Side-chain recognition between a minibinder and a Triticeae dirigent protein

The starting design is a 70-residue minibinder that lays three strands and nearby loops against a dirigent protein from Triticeae.

Target sequence: MATPLPQTYLTQCCLPCEKELNLVLYLHQVVGPNANQKTIIPTKPGESLFGITAVNNWAIVDAPDFKAKVVGHAQGIHVMADQPSVGYYNSFNLAFVEGSFKGATLQVMGIFNPVGEWAIIGGTGELTMARGTIKYKVLQESAGIESIRELIIRAFYTPPSALVVQGA

Starting binder sequence: MSKKKIKVKSFSMHEFKDKEGKDWALIVLYDEDDDMYQLPMGSIPDPEAKREQIKKVLESGEAVPVEELL

Predicted complex (target, then binder):
Amino acid sequence: MATPLPQTYLTQCCLPCEKELNLVLYLHQVVGPNANQKTIIPTKPGESLFGITAVNNWAIVDAPDFKAKVVGHAQGIHVMADQPSVGYYNSFNLAFVEGSFKGATLQVMGIFNPVGEWAIIGGTGELTMARGTIKYKVLQESAGIESIRELIIRAFYTPPSALVVQGA
Amino acid sequence: MSKKKIKVKSFSMHEFKDKEGKDWALIVLYDEDDDMYQLPMGSIPDPEAKREQIKKVLESGEAVPVEELL
Repeated sequence: MATPLPQTYLTQCCLPCEKELNLVLYLHQVVGPNANQKTIIPTKPGESLFGITAVNNWAIVDAPDFKAKVVGHAQGIHVMADQPSVGYYNSFNLAFVEGSFKGATLQVMGIFNPVGEWAIIGGTGELTMARGTIKYKVLQESAGIESIRELIIRAFYTPPSALVVQGA
Repeated sequence: MSKKKIKVKSFSMHEFKDKEGKDWALIVLYDEDDDMYQLPMGSIPDPEAKREQIKKVLESGEAVPVEELL
């Protein structure tokens, strides 16, 4: 006698209510001796910028101040995937190290520029099933070695603890 | 304070505008060993002045801290 696959395979679903996250944080990028990024594939004199690759561990801070409290990190890569223009493909985990989302992450993807928008394409921990956007822009620059970007984060997520059992 | 100094052999400056029309540039420097140094994307109100600043350092042949090219 053949049995059907496990019930999770064939169940009809009522989606649980999502939680909405609205958050303003700041990204602190540093180059030079105290850099929080590292070029791993450079280019040579006379070549295009296409293919430049770096890893980043950018600080996520709670105020638009170069000395603000670190509440997370943007850990990932950026790659010059644009020709002939300037446009870094960027993908990273926004990993929270403080606050209500400590230990959770957002998966972020988009183009890294002075002004723009990133997609939130996932989340882990309390931020499970996250999707949304991050609108960003450079607010401050210092001596060409640091910058602060404002991050306006809006996401929807369904944490495991928020699951609602639908009754008859 | 000890800063790494580089002797700039060449550079490239890549200008672009953001969505609001503000001017920005990505500046890439190369030292005598062809090691690449990339400055953060920065606002650049006078691109000609920046090019001249870097050209003067390049033509001087002097090693300078990367920060002084900003």

On the binder's strands, Phe16, Trp24 and Leu26 cover a largely nonpolar patch around target Val86 and Pro114. Binder Tyr30 and Met36 meet the target loop from Pro42 to Pro45, and binder Gln38 hydrogen-bonds to target Tyr88. In the binder loop that follows, Pro40 rests against target Val31, Gly144 and Ile145, and Met41 against target residues Phe112 to Pro114. All structures and binding changes here are computed predictions, untested by experiment. Each mutant is made from, and compared with, the best design so far, called the working design.

1. If we introduce Tyr30 to Arg and Pro40 to Ile, the prediction is looser binding. Arg30 hydrogen-bonds to target Thr43 and still touches Pro45, but lacks the ring's broad contact with that loop. Ile40 leaves the proline's site for target Pro114 as the binder shifts. The rigid proline may help hold its loop in place, although either mutation could be responsible.

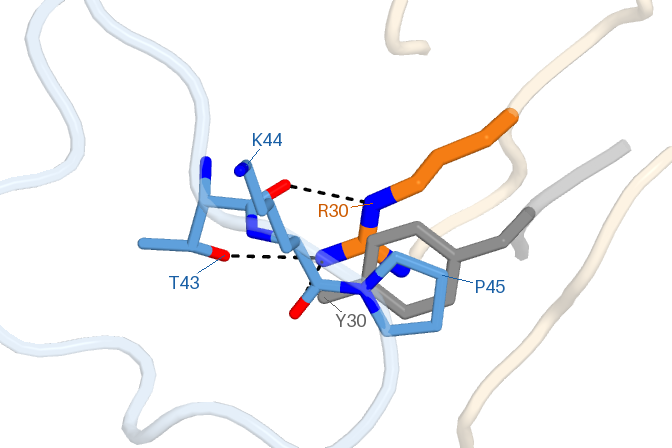
Tyr30 to Arg beside target Thr43, Lys44 and Pro45, with the old side chain gray, the new one orange and target residues blue. The close-ups each come from a single predicted structure, whose polar contacts are dashed; only those that persist from model to model count as bonds in the text.

2. The interface after Lys19 to Met and Glu67 to Gln is predicted to be about as stable as before. Binder position 19 gives up only a glancing contact with target Gly116. Gln67 keeps the glutamate's contact with target Ile145 and adds Ala143, suggesting that the charge matters little here. Neither mutation is kept.

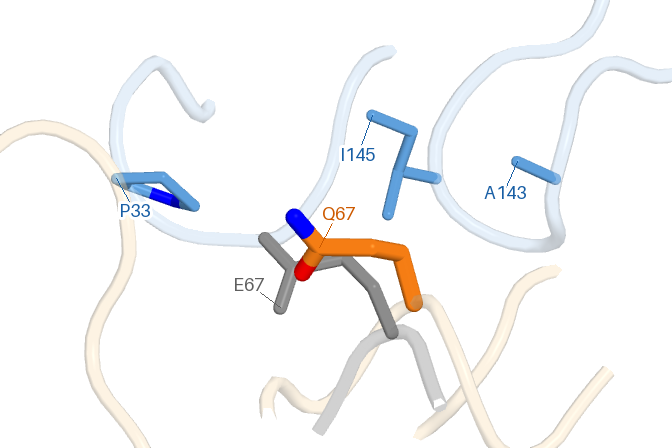
Glu67 to Gln beside target Pro33, Ala143 and Ile145.

3. With Phe16 to Trp and Asp34 to Phe, predicted affinity falls sharply. In the working design, Phe16 lies against target Val86 and Pro114, and Asp34 against target Pro45. The bulkier replacements may crowd these sites, but the mutant cannot be placed reliably on the target, so this remains conjecture.

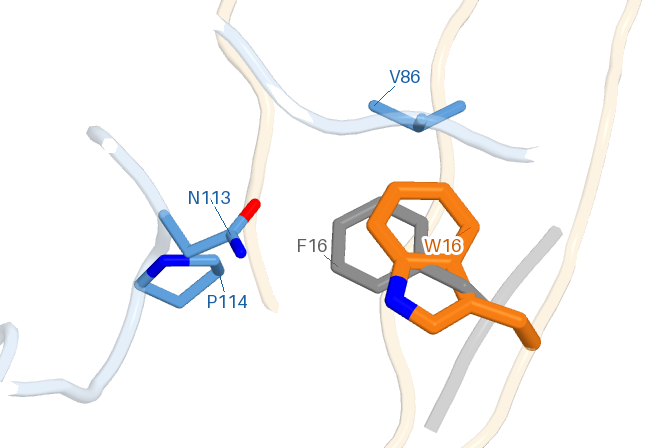
Phe16 to Trp, overlaid on the earlier pose, with target Val86, Asn113 and Pro114.

4. If we introduce Lys19 to Thr and Trp24 to Tyr, we can expect steady binding. Thr19 stays at the margin of the interface. On the second strand, Tyr24 keeps target Pro114 but loses the tryptophan's reach to Val138 and Glu141. A smaller aromatic ring seems adequate, though the working design is unchanged.

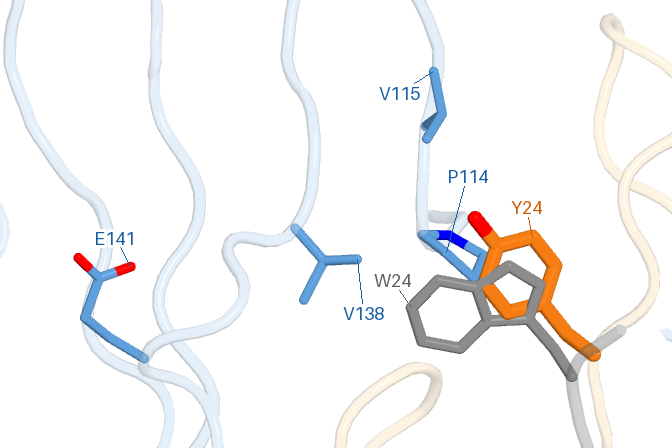
Trp24 to Tyr beside target Pro114, Val115, Val138 and Glu141.

5. The interface after Asp18 to Ile and Tyr30 to Ile is predicted to be far less stable. Asp18 ordinarily touches target Val115, while Tyr30 lies along target Thr43, Lys44 and Pro45. A short, branched side chain may substitute poorly for that flat ring, but no dependable pose emerges to test the idea.

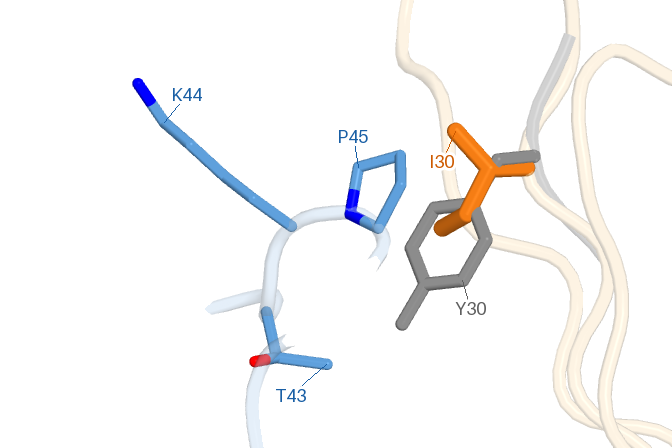
Tyr30 to Ile, overlaid on the earlier pose, with target Thr43, Lys44 and Pro45.

6. With Met36 to Ser and Met41 to Ile, computed affinity decreases. From the third strand, Met36 reaches target Thr39, Pro42, Thr43 and Ile52, whereas serine only grazes Pro42 and Thr43. Ile41 keeps target Pro114 but trades Phe112 and Asn113 for Tyr88. The long, flexible methionines probably fill space that their replacements cannot.

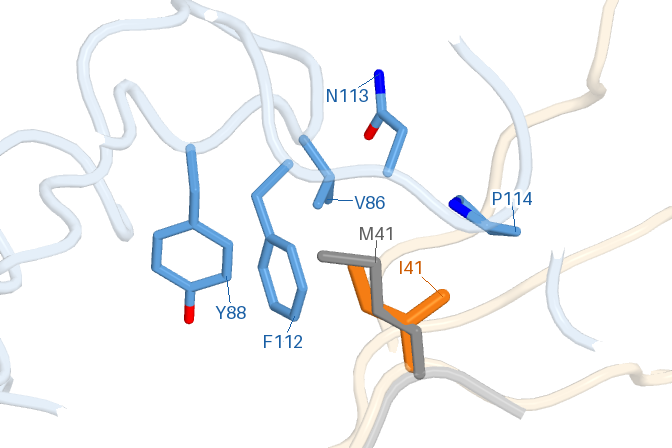
Met41 to Ile beside target Tyr88, Phe112, Asn113 and Pro114.

7. If we introduce Phe16 to Tyr, modelled binding holds steady. The ring still sits against target Val86 and Pro114, while contacts elsewhere show both gains and losses. The site appears to accept the hydroxyl without rewarding it, and Phe16 stays.

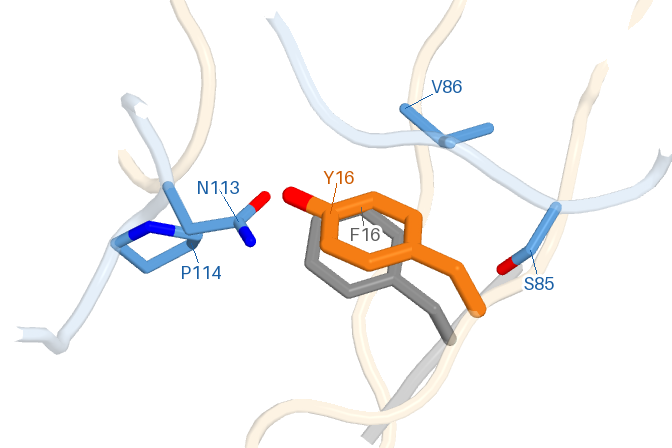
Phe16 to Tyr beside target Ser85, Val86, Asn113 and Pro114.

8. The interface after Lys4 to Phe and Leu70 to Phe is predicted to be more stable. Lys4 has no lasting partner, but Phe4 reaches target Gly32 and Pro33. At the binder's other end, Phe70 keeps target Gly144 and gives up Ala143, while binder Val66 gains target Ile145. Added nonpolar contact may explain the gain, though this pair cannot show which ring matters. Both mutations enter the working design.

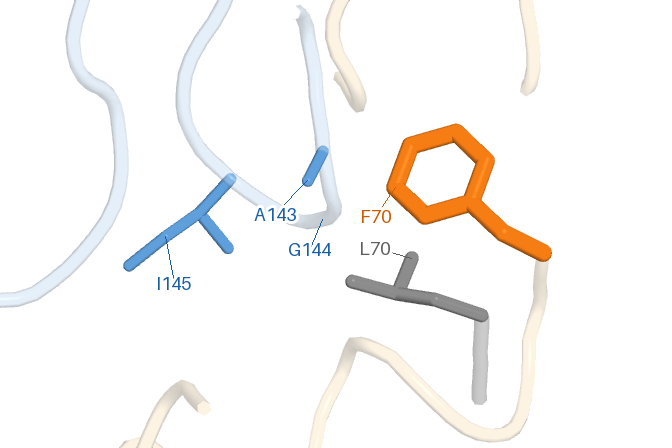
Leu70 to Phe beside target Ala143, Gly144 and Ile145.

9. With His14 to Tyr and Met41 to Gln, predicted affinity decreases. His14, on the first strand, rests on target Leu49, which the tyrosine merely brushes. Gln41 leaves target Asn113 and Pro114 for Val138 and a backbone hydrogen bond to Arg149. Binder Phe16 and Trp24 also lose target Pro114, so uncovering that proline is a plausible cost.

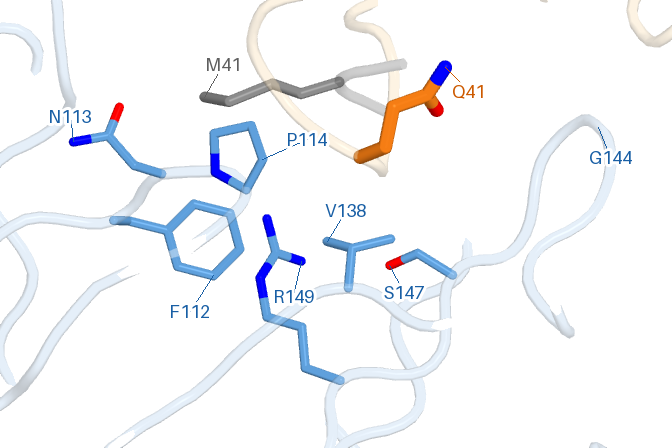
Met41 to Gln beside target Asn113, Pro114, Val138 and Arg149.

10. If we introduce Leu39 to Asn and Gly42 to Asn, the prediction is tighter binding. Binder position 39 has no persistent contact before or after. Gly42 has none either, but Asn42 lies against target Ser142 and hydrogen-bonds to Ser147 and to the backbone of Gly144 and Glu146. An amide both donates and accepts hydrogen bonds, which suits this target loop and makes Asn42 the likelier contributor, though it is not tested alone. Both mutations are kept.

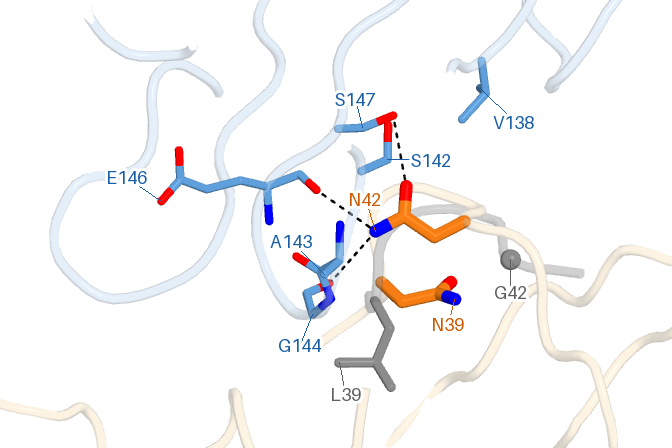
Gly42 to Asn and Leu39 to Asn with target Ser142, Gly144, Glu146 and Ser147.

11. The interface after Pro40 to Tyr and Phe70 to Gln is computed to be much less stable. Pro40 now nestles among target Gln29, Val31, Ile145 and Ser147. Tyrosine, perhaps too large for that space, moves to target Pro114, and the binder shifts. Gln70 also loses the phenylalanine's contacts with target Val31 and Gly144.

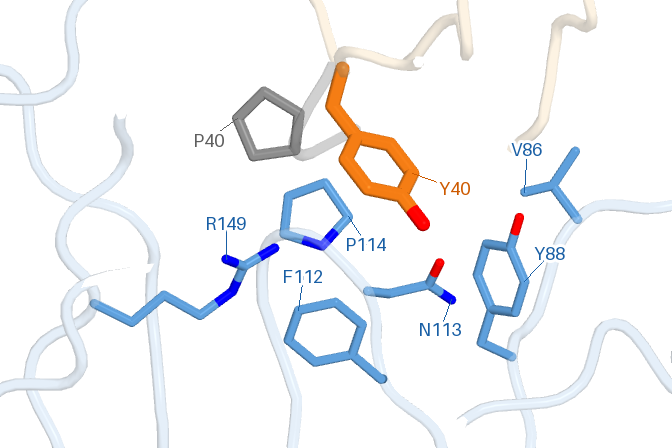
Pro40 to Tyr, with the old binder overlaid on the new pose, near target Tyr88, Phe112 and Pro114.

12. With Trp24 to Met and Asn42 to Leu, modelled affinity decreases. Met24 retains target Pro114 but not Val138. Leu42 touches target Ser142, Ala143 and Gly144, yet its side chain cannot make the asparagine's hydrogen bonds. Similar size seems no substitute for polarity, although the lost indole may also count.

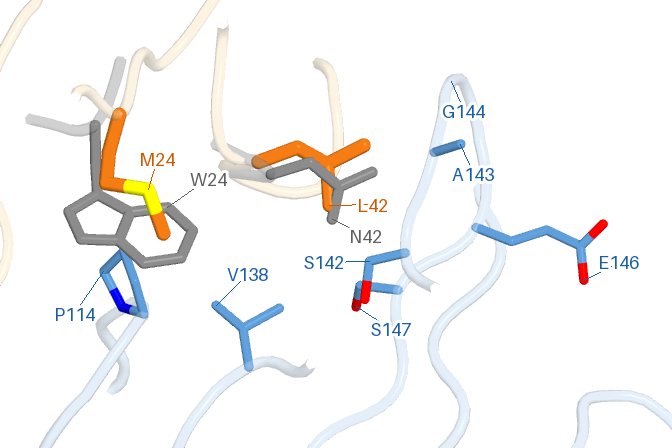
Asn42 to Leu and Trp24 to Met with target Pro114, Val138, Ser142, Gly144 and Ser147.

13. If we introduce Pro40 to Gln and Glu67 to Phe, we can expect looser binding. Gln40 stays in the proline's site and forms hydrogen bonds with target Gly144 and Ser147. Phe67 keeps target Ile145 and adds Gly32 and Pro33. However, binder Asn42 loses its bonds to target Glu146 and Ser147, so the new contacts may be displacing better ones.

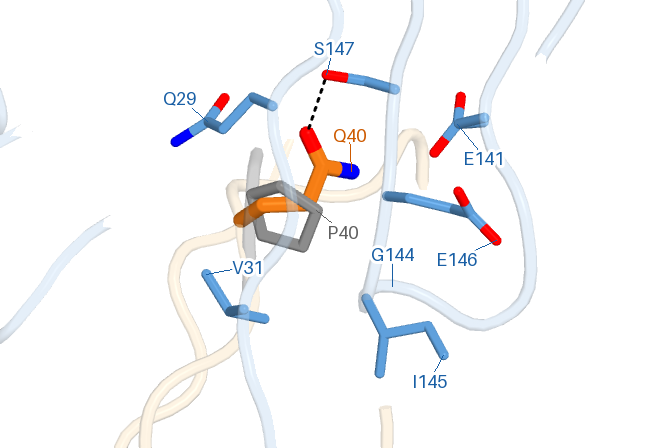
Pro40 to Gln beside target Gln29, Val31, Gly144, Ile145 and Ser147.

14. The interface after Met36 to Val and Pro40 to Phe is predicted to be far less stable. Val36 touches target Thr39 in place of Pro42 and Ile52. Phe40 leaves the proline's site for the surface around target Tyr88 and Pro114, and the binder is repositioned. Similar moves with isoleucine and tyrosine suggest that the original site excludes bulky hydrophobic groups.

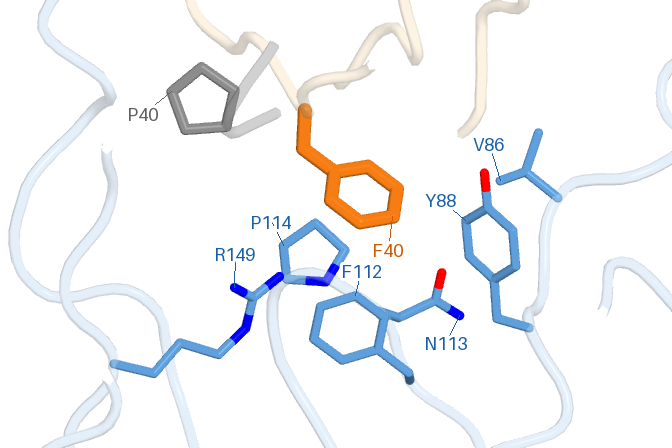
Pro40 to Phe, with the old binder overlaid on the new pose, near target Tyr88, Phe112, Asn113 and Pro114.

15. With Phe4 to Ser, predicted affinity increases. Serine gives up the ring's contact with target Pro33 and finds no regular partner, while binder Phe70 gains target Ile145. The local contacts do not explain the improvement, but the ring at position 4 is evidently dispensable. Ser4 joins the working design.

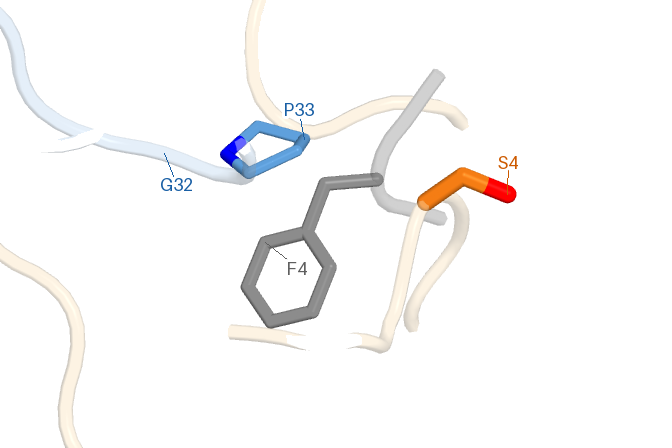
Phe4 to Ser beside target Gly32 and Pro33.

16. If we introduce Ser10 to Ile, the prediction is much looser binding. Ser10, on the first strand, only skims target Pro45, and isoleucine makes no lasting contact. Yet the binder shifts: Tyr30 loses a hydrogen bond to target Thr43, Met36 loses target Thr39, and Pro40 loses target Gln29. The effect seems indirect, perhaps through the seating of the strands.

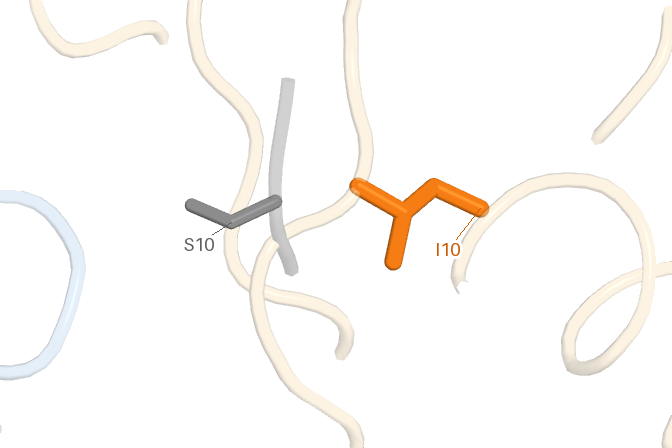
Ser10 to Ile, with the old binder overlaid on the new pose.

17. The interface after Lys3 to Ile and Asn39 to Gln is modelled as less stable. These loop positions lose only faint contacts, with target Pro33 and Val31 respectively. Farther away, binder Trp24, Pro40 and Phe70 each lose a partner, for reasons the local contacts leave unclear.

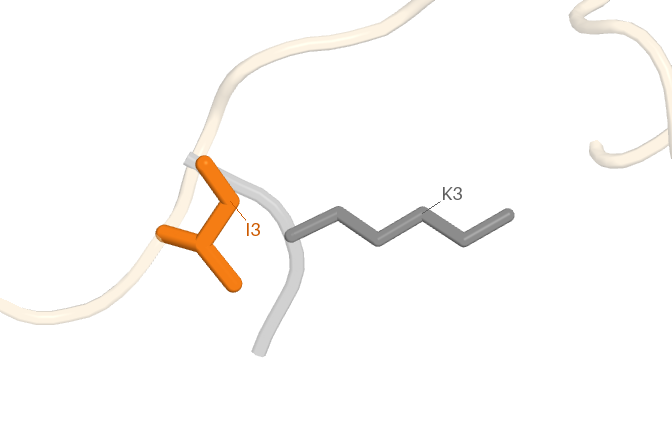
Lys3 to Ile, with the old binder overlaid on the new pose.

18. With Phe16 to Ala and Met36 to Arg, computed affinity drops steeply. Alanine removes the ring that covers target Val86 and Pro114, and arginine puts a charge where methionine meets target Thr39, Pro42 and Ile52. Either could undermine nonpolar packing, but the mutant has no trustworthy pose to inspect.

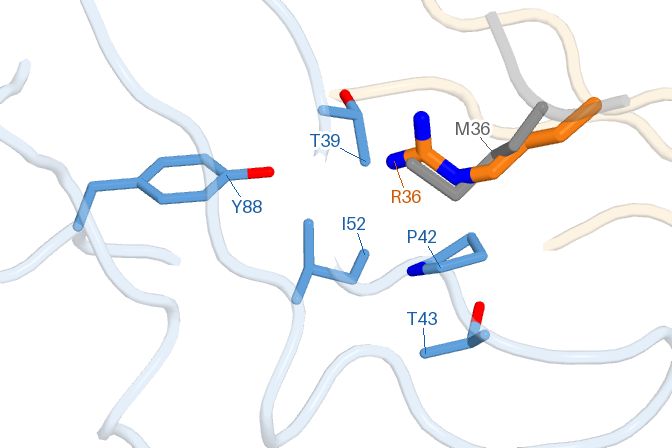
Met36 to Arg with target Thr39, Pro42, Thr43, Ile52 and Tyr88.

The best design overall is mutant 15, which carries Ser4, Asn39, Asn42 and Phe70 and is predicted to bind far better than the starting design.

Final binder sequence: MSKSKIKVKSFSMHEFKDKEGKDWALIVLYDEDDDMYQNPMNSIPDPEAKREQIKKVLESGEAVPVEELF

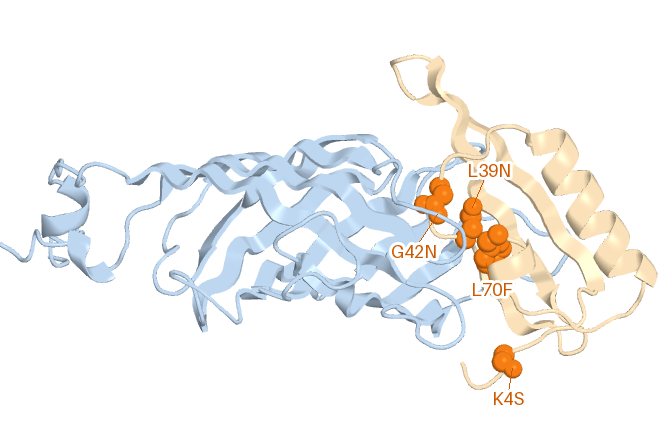
The whole final complex, with the target pale blue, the binder pale orange and side chains that differ from the start as orange spheres.

The predictions favor a binder that covers the patch around target Val86 and Pro114 with aromatic rings at position 16 (Phe or Tyr) and position 24 (Trp or Tyr), supported by Met41. Along the target loop from Pro42 to Pro45, they favor the ring and hydrogen bonds of binder Tyr30 and the long nonpolar chain of Met36. Near target Val31 and the stretch from Ser142 to Ser147, they favor a compact proline at binder position 40, a hydrogen-bonding asparagine at 42 and a nonpolar ring at 70. Binder His14 on target Leu49, and Gln38 on target Tyr88, round out the interface.

The predictions argue against replacing binder Pro40, especially with an aromatic residue, against short or polar substitutes for Met36 and Met41, and against Ala or Trp at 16. These lessons come from paired mutations and are therefore tentative. Single mutations show that serine is preferred to phenylalanine at binder position 4, and strongly preferred to isoleucine at 10, even though it scarcely meets the target at either site.